The target is acylphosphatase from Apocrita.

Target sequence: MQAVDDPLCREPLISVEFEVFGKVQGVYFPKYVKDICLQLKICGWVKNSKTGTILGKMQGPRALVDQMAQWLTSVGSPGSEIHHCEFTNWETVTKQQYQGFMIRF

Starting nanobody, numbered sequentially along the chain: QVQLVESGGGLVQPGGSLRLSCAASGFPFKIHLMSWVRQAPGEGFEWVSSILSIGIRFDGDSAKGRFTTSRDDAKNTLYLQMSNLQPEDTGVYYCATVQFSGSRYRFDSWGQGTQVTVSS

Here is the predicted structure of the unmutated complex.
Amino acid sequence: MQAVDDPLCREPLISVEFEVFGKVQGVYFPKYVKDICLQLKICGWVKNSKTGTILGKMQGPRALVDQMAQWLTSVGSPGSEIHHCEFTNWETVTKQQYQGFMIRF
Amino acid sequence: QVQLVESGGGLVQPGGSLRLSCAASGFPFKIHLMSWVRQAPGEGFEWVSSILSIGIRFDGDSAKGRFTTSRDDAKNTLYLQMSNLQPEDTGVYYCATVQFSGSRYRFDSWGQGTQVTVSS
């Protein structure tokens, strides 16, 4: 736990599901999501869906989840073409419910 | 309240350089993603680059190889180092962030922008 001035200590823990639409498969999108989330200490999972989208769930402090949401919506992996991103099932949680961040198949 | 104040724009010849700054206040800058966007006259907004709170950068096609985004969390300041500027880089440059408001919705905050003009 960092010092009392750490703004992350005051952030609620948020859980959210996401689906990314566009030219988003075959461009290492899940690997970028995993790597960024691990560095931000966001837990959850991501996968390539059967319908050509990227699906996942992420949990962490609200400001960090918002960063990842902005990345999923406007940046994406190199070579991706994001048409839009949907976020559902927003909720506050009392703890992060996954150990780390994993790619699912 | 969130305040974002861009500066450092100006008139420059093709091939020239500028360093833009964005002074941020009213939010915990060091835990937010910061972005540069621009708008050319008569055009929509174009994403230029983003930098995560952990320092990882992502650049749009217009910025790759020519522009470098950086942040100084101690000074709450975002920078854009621009080199080899060309006339198509002319426009108003804004810094931007997504803000947590205590509700479940989000909003974007933008500064007033700084003008960059590349002309011979």

All structures and binding effects here are computed predictions, not measurements.

What happens when the binder's CDR2 changes from S to P at position 50 and S to K at position 53? The pair is predicted to destabilize the complex greatly, so the starting design remains the parent sequence. S50 only grazes target V75, but S53 hydrogen-bonds to target Q67, including through the backbone. The variant has no reliable pose; lysine may crowd this polar contact, or proline may distort the backbone.

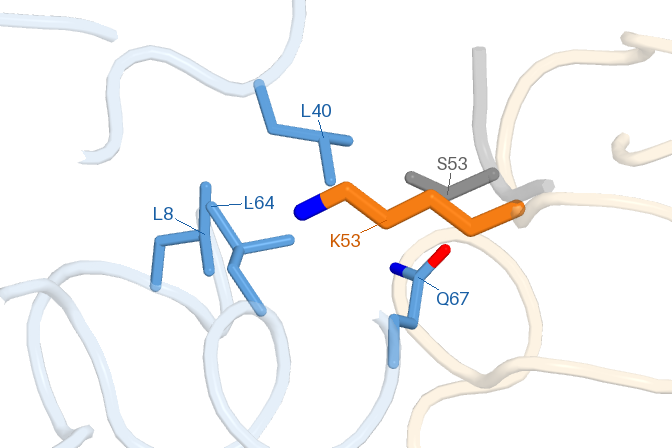
S to K at position 53 is overlaid on the parent pose near target L64 and Q67, with the old side chain gray, the new one orange and target residues blue. In every panel, a dashed line is a polar contact in that particular model; only those that persist from model to model count as bonds in the text.

How does the binder fare with L to R at position 33 and S to L at position 53? A large loss is predicted, and the step is dropped. In CDR1, L33 rests against target Q67 and Q70. Arginine brings length and charge there, while leucine removes the hydroxyl at 53, and either could explain why no dependable pose emerges.

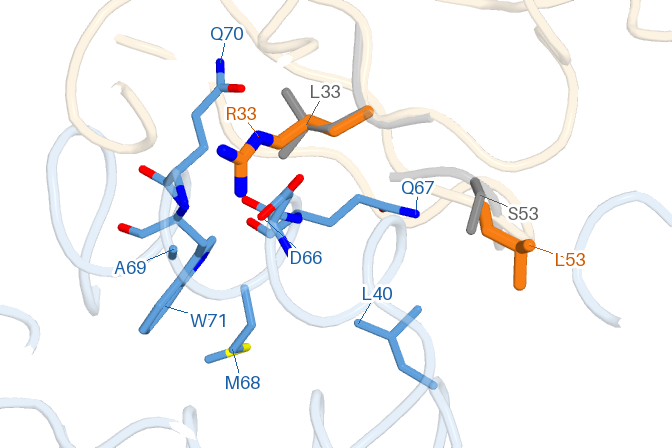
L to R at position 33 and S to L at position 53 are overlaid on the parent pose near target Q67, Q70 and W71.

What about L to P at position 33 with I to T at position 54? This is computed to be highly unfavorable and is not kept. Binder L33 and I54 supply nonpolar surface, the latter against target Q39 and L40. Both replacements are smaller and might leave gaps, though the pose is too uncertain to tell.

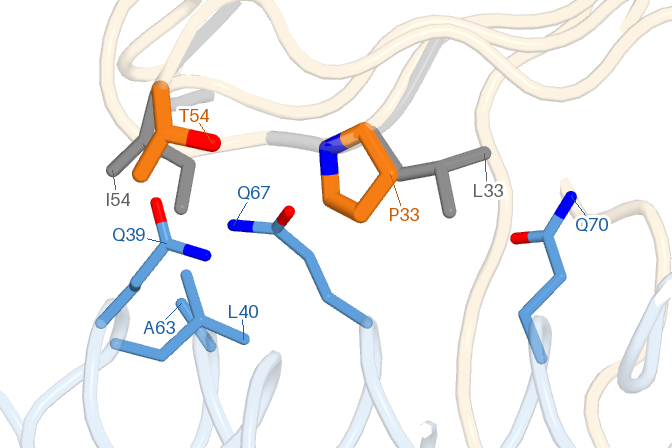
L to P at position 33 and I to T at position 54 are overlaid on the parent pose near target Q39, L40, Q67 and Q70.

What follows from I to N at position 31 and L to F at position 52? Together they are predicted to stabilize the complex, and this variant becomes the parent sequence. Binder L52 only brushes target I36 and Q67, whereas F52 nestles against I36, L40, Q67 and W71, suggesting that the ring better fills a largely hydrophobic patch between helices. Binder I31 lies against target A63 and makes a backbone hydrogen bond to Q67, while N31 only skims that area.

Elsewhere, binder L33 gains a backbone hydrogen bond to target Q70, and I54 loses its contact with Q39. The contacts point toward F52, but neither mutation is tested alone.

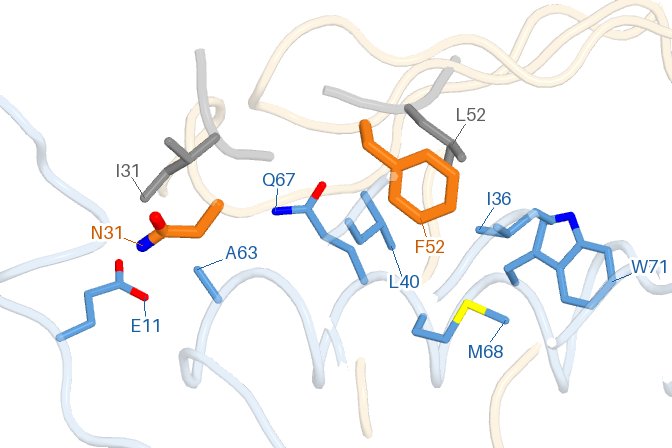
L to F at position 52 and I to N at position 31 are shown with target I36, L40, A63, Q67 and W71.

What is the effect of L to I at position 33 and Y to F at position 105? The step is predicted to be harmful and is set aside. Binder I33 keeps leucine's contacts with target Q70 and W71 and adds Q67. In CDR3, however, Y105 lies against target A69, Q70 and F87, while F105 finds no lasting contact. The hydroxyl may help position the ring, although isoleucine could also contribute.

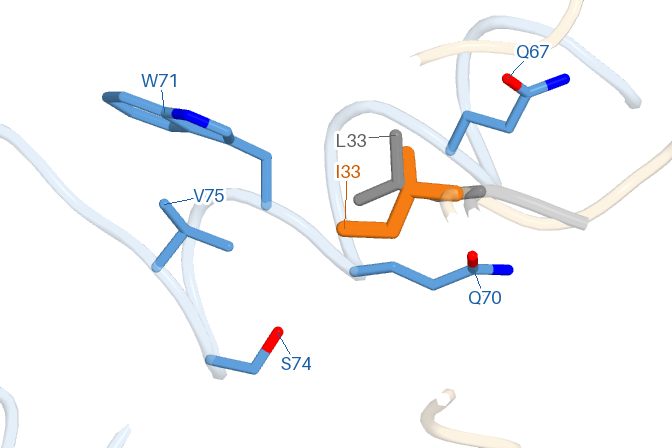
L to I at position 33 is shown with target Q67, Q70 and W71.

How do L to F at position 33 and I to Y at position 54 affect the complex? They are predicted to destabilize it severely, leaving the parent sequence unchanged. Binder L33 fits against target Q70 and W71, and I54 against L40. Aromatic rings may be too bulky for one or both sites, and no trustworthy pose is found.

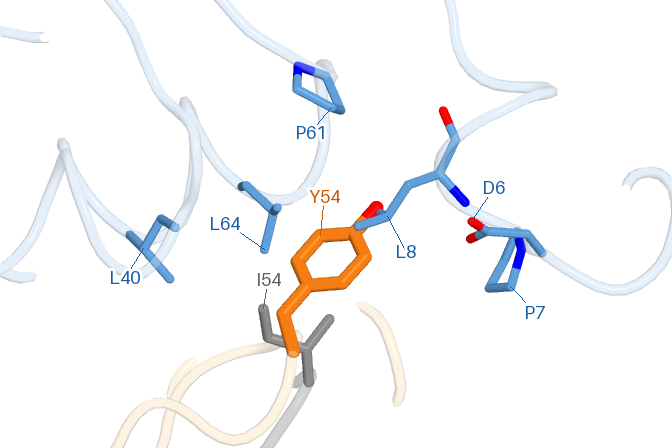
I to Y at position 54 is overlaid on the parent pose near target L8, L40 and L64.

What if S to L at position 53 is paired with R to F at position 106? The result is a large predicted loss, and both are discarded. Binder R106 in CDR3 makes only glancing contact with target T73 and S74, whereas S53 hydrogen-bonds to Q67. The variant cannot be placed reliably, and suspicion falls more on losing the serine.

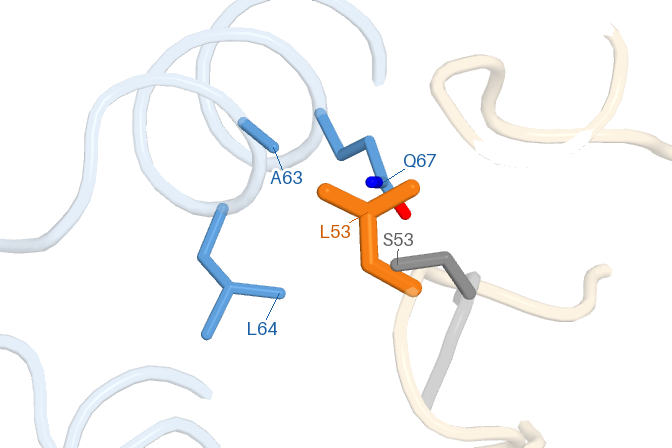
S to L at position 53 is overlaid on the parent pose near target A63, L64 and Q67.

And S to I at position 53 with R to M at position 106? This too is computed to be very unfavorable, with no credible pose, and is dropped. Like leucine, isoleucine is larger than serine and offers target Q67 no side-chain hydrogen bond. Losing the binder's charge at 106 remains another possible cause.

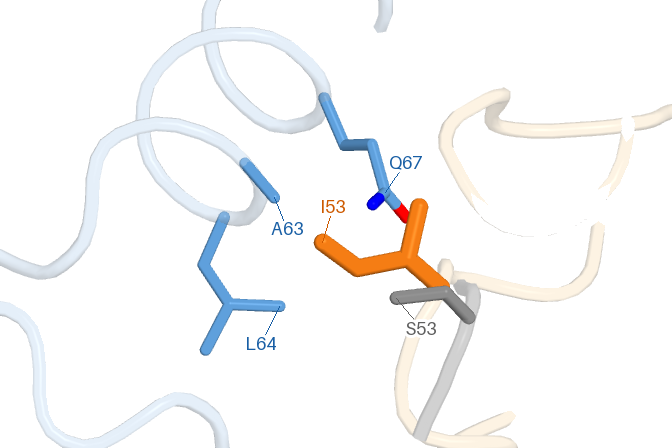
S to I at position 53 is overlaid on the parent pose near target A63, L64 and Q67.

What comes of H to S at position 32 and L to H at position 33? The pair is predicted to be very harmful and is not retained. Binder H32 lightly touches target Q67 and Q70, while L33 sits against Q70 and W71. A polar ring may suit that site poorly, or H32 may support CDR1's shape; the unresolved pose cannot separate these ideas.

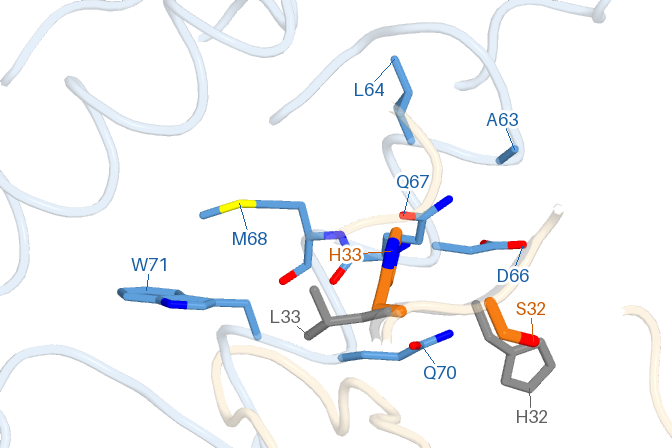
L to H at position 33 and H to S at position 32 are overlaid on the parent pose near target Q67, Q70 and W71.

How does the design respond to I to N at position 56 and F to Y at position 107? A loss is predicted, so the parent sequence stays. In CDR2, N56 replaces isoleucine's packing against target Q39 with a hydrogen bond. In CDR3, Y107 loses phenylalanine's contact with target S74, while binder F100 gains one with Q70. The new interactions apparently do not repay the lost nonpolar contact.

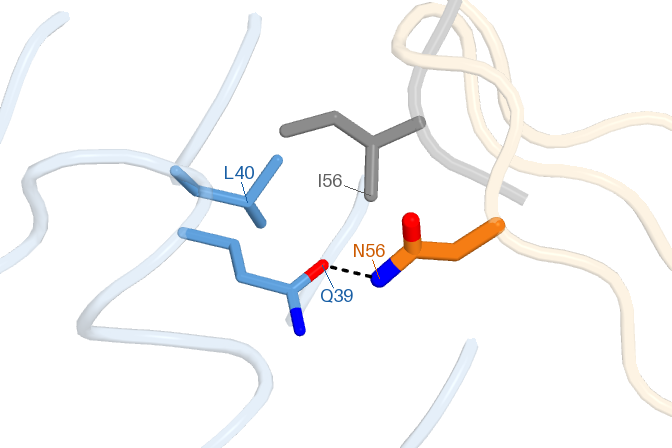
I to N at position 56 is shown with target Q39 and L40.

What do F to Y at position 52 and R to E at position 106 do? They are predicted to destabilize the complex sharply and are rejected. Tyrosine could push a hydroxyl into binder F52's site among target I36, L40, Q67 and W71, where burying it may be costly. Glutamate also reverses a charge near target T73 and S74, and without a reliable pose neither can be singled out.

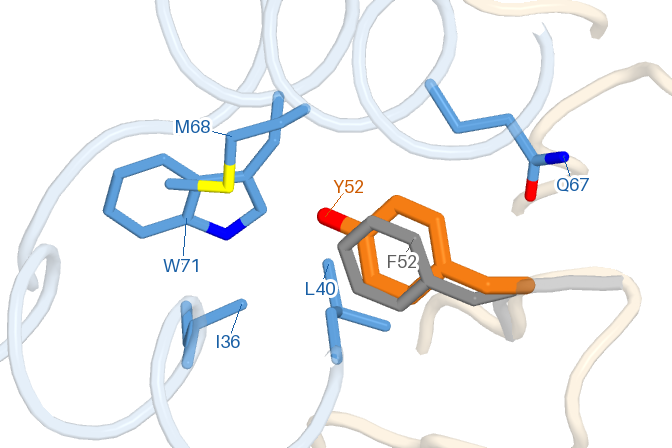
F to Y at position 52 is overlaid on the parent pose near target I36, L40, Q67 and W71.

What about S to R at position 50 and S to A at position 103? The computed effect is strongly unfavorable, and the step is dropped. Binder S50 just reaches target V75, and S103 in CDR3 has no persistent target contact. No convincing pose results, perhaps because arginine needs far more room than serine.

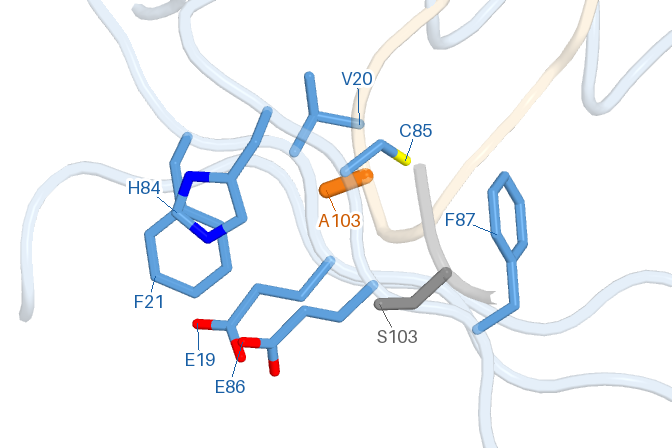
S to A at position 103 is overlaid on the parent pose near target C85, E86 and F87.

What happens when L to M at position 33 accompanies S to A at position 103? The combination is predicted to be harmful and is not kept. Binder M33 preserves leucine's contacts with target Q70 and W71 and adds Q67, while A103 brushes F87 and W90. These contacts do not explain the loss. A pose does survive with A103, which suggests that R50 was the greater problem in the previous step.

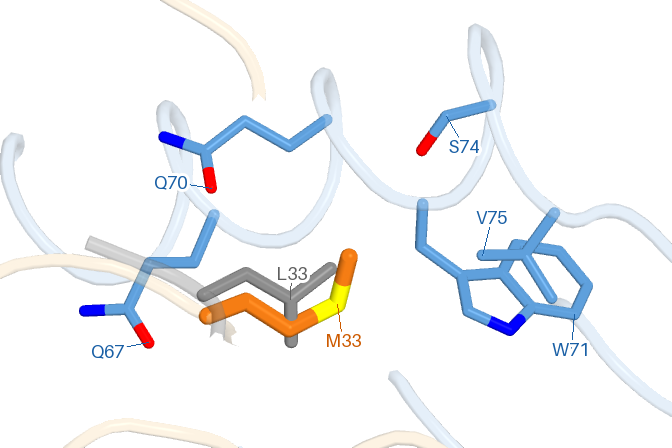
L to M at position 33 is shown with target Q67, Q70 and W71.

How does the binder fare with L to F at position 33 and F to I at position 52? A large predicted loss leaves the parent sequence in place. The step adds a ring beside target Q70 and W71 and removes the one against I36 and L40. Crowding at the first site or a gap at the second could account for the uncertain pose.

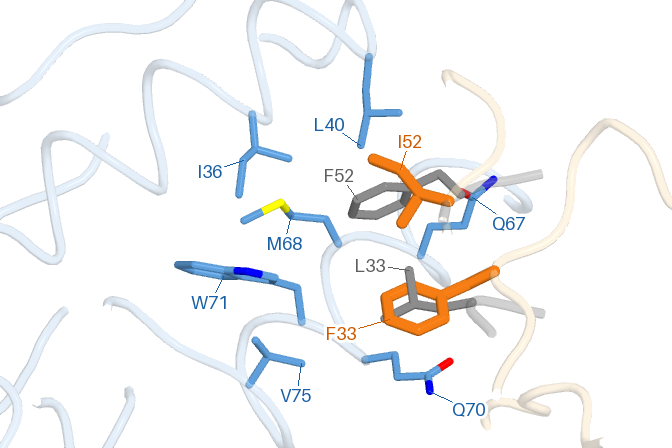
L to F at position 33 and F to I at position 52 are shown with target I36, L40, Q70 and W71.

What follows from I to L at position 56 and S to T at position 103? The pair gives a large predicted gain and becomes the parent sequence. Binder L56 rests against target I36 instead of Q39, a plausibly better match for a nonpolar side chain. T103 grazes target F87, where serine had no regular contact.

The pose also shifts: binder P28 meets target P7, N31 meets L8, and S35 hydrogen-bonds to Q70, while L33 loses its contacts with Q70 and W71. The benefit may come from this broader reseating and cannot be assigned to either mutation alone.

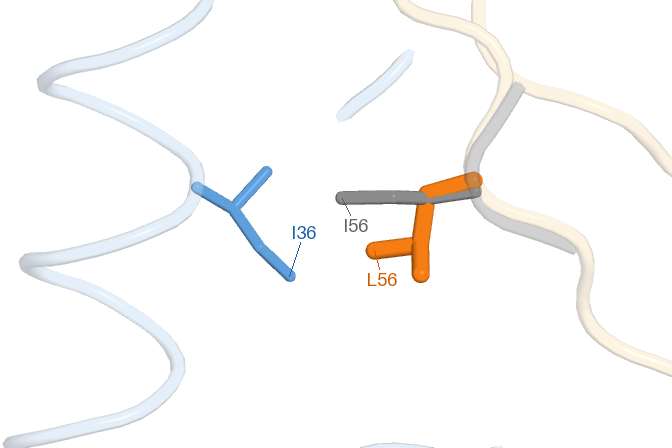
I to L at position 56 is shown beside target I36, with the old binder overlaid on the new pose.

What is the effect of N to D at position 31 and L to R at position 33? The step is predicted to be very harmful and is discarded. Binder N31 now lies against target L8 and makes a backbone hydrogen bond to Q67, which L33 also contacts. Both mutations bring charge to these uncharged partners, possibly explaining why no stable placement is found.

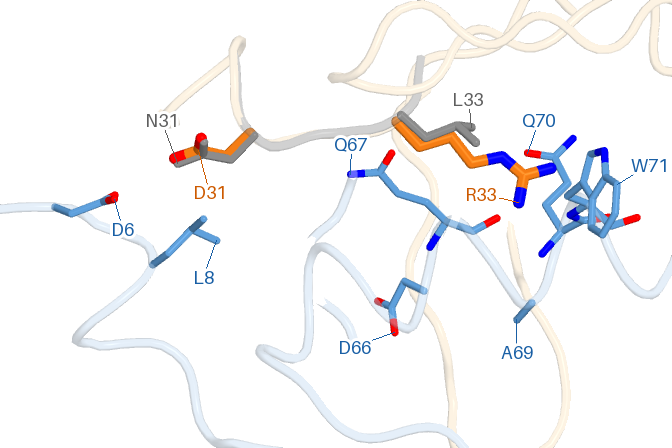
N to D at position 31 and L to R at position 33 are overlaid on the parent pose near target L8, Q67 and Q70.

What about S to R at position 50 with S to R at position 53? This is computed to be highly unfavorable, and the parent sequence stands. Binder S50 now hydrogen-bonds to target Q70, and S53 to Q67. Arginine can donate hydrogen bonds too, but it is probably too long for these close contacts, and the pose is unreliable.

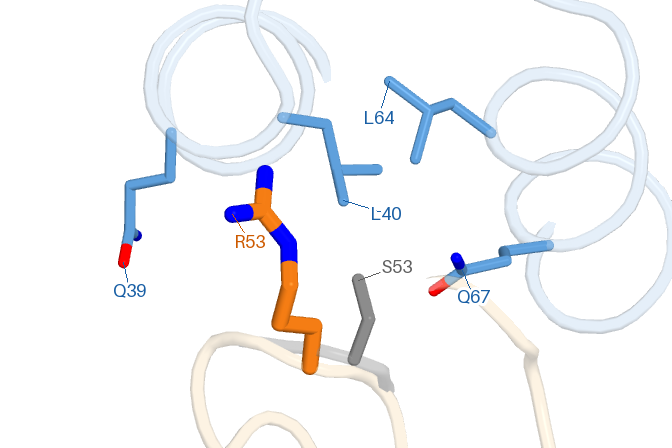
S to R at position 53 is overlaid on the parent pose near target L40, L64 and Q67.

The best design overall carries I to N at position 31, L to F at position 52, I to L at position 56 and S to T at position 103. It shows a large predicted gain over the start, with a confidently modelled interface.

Final sequence: QVQLVESGGGLVQPGGSLRLSCAASGFPFKNHLMSWVRQAPGEGFEWVSSIFSIGLRFDGDSAKGRFTTSRDDAKNTLYLQMSNLQPEDTGVYYCATVQFSGTRYRFDSWGQGTQVTVSS

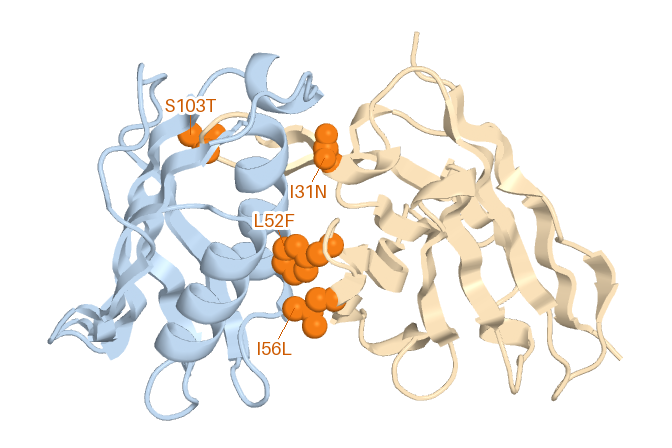
The whole final complex is shown with the target pale blue, the binder pale orange and the side chains that differ from the start as orange spheres.

The predictions favor a binder that covers the target's helical face with nonpolar side chains and meets its glutamines with small polar ones. Binder F52 fits among target I36, L40, Q67, M68 and W71, flanked by aliphatic I54 and L56, while W47 and F58 cover target V75. Binder S53 and the N31 backbone hydrogen-bond to target Q67, and S35 and S50 to Q70. In CDR3, F100 lies against target V16, V65, D66, A69, F87 and W90, and Y105 against Q70 and T73.

The predictions also favor keeping leucine at binder position 33, where isoleucine and methionine accompany smaller losses than rings or arginine do. They argue against enlarging S50 or S53, replacing F52, I54, Y105 or R106, and making position 56 polar. Because every step pairs mutations, these preferences are inferences about individual positions.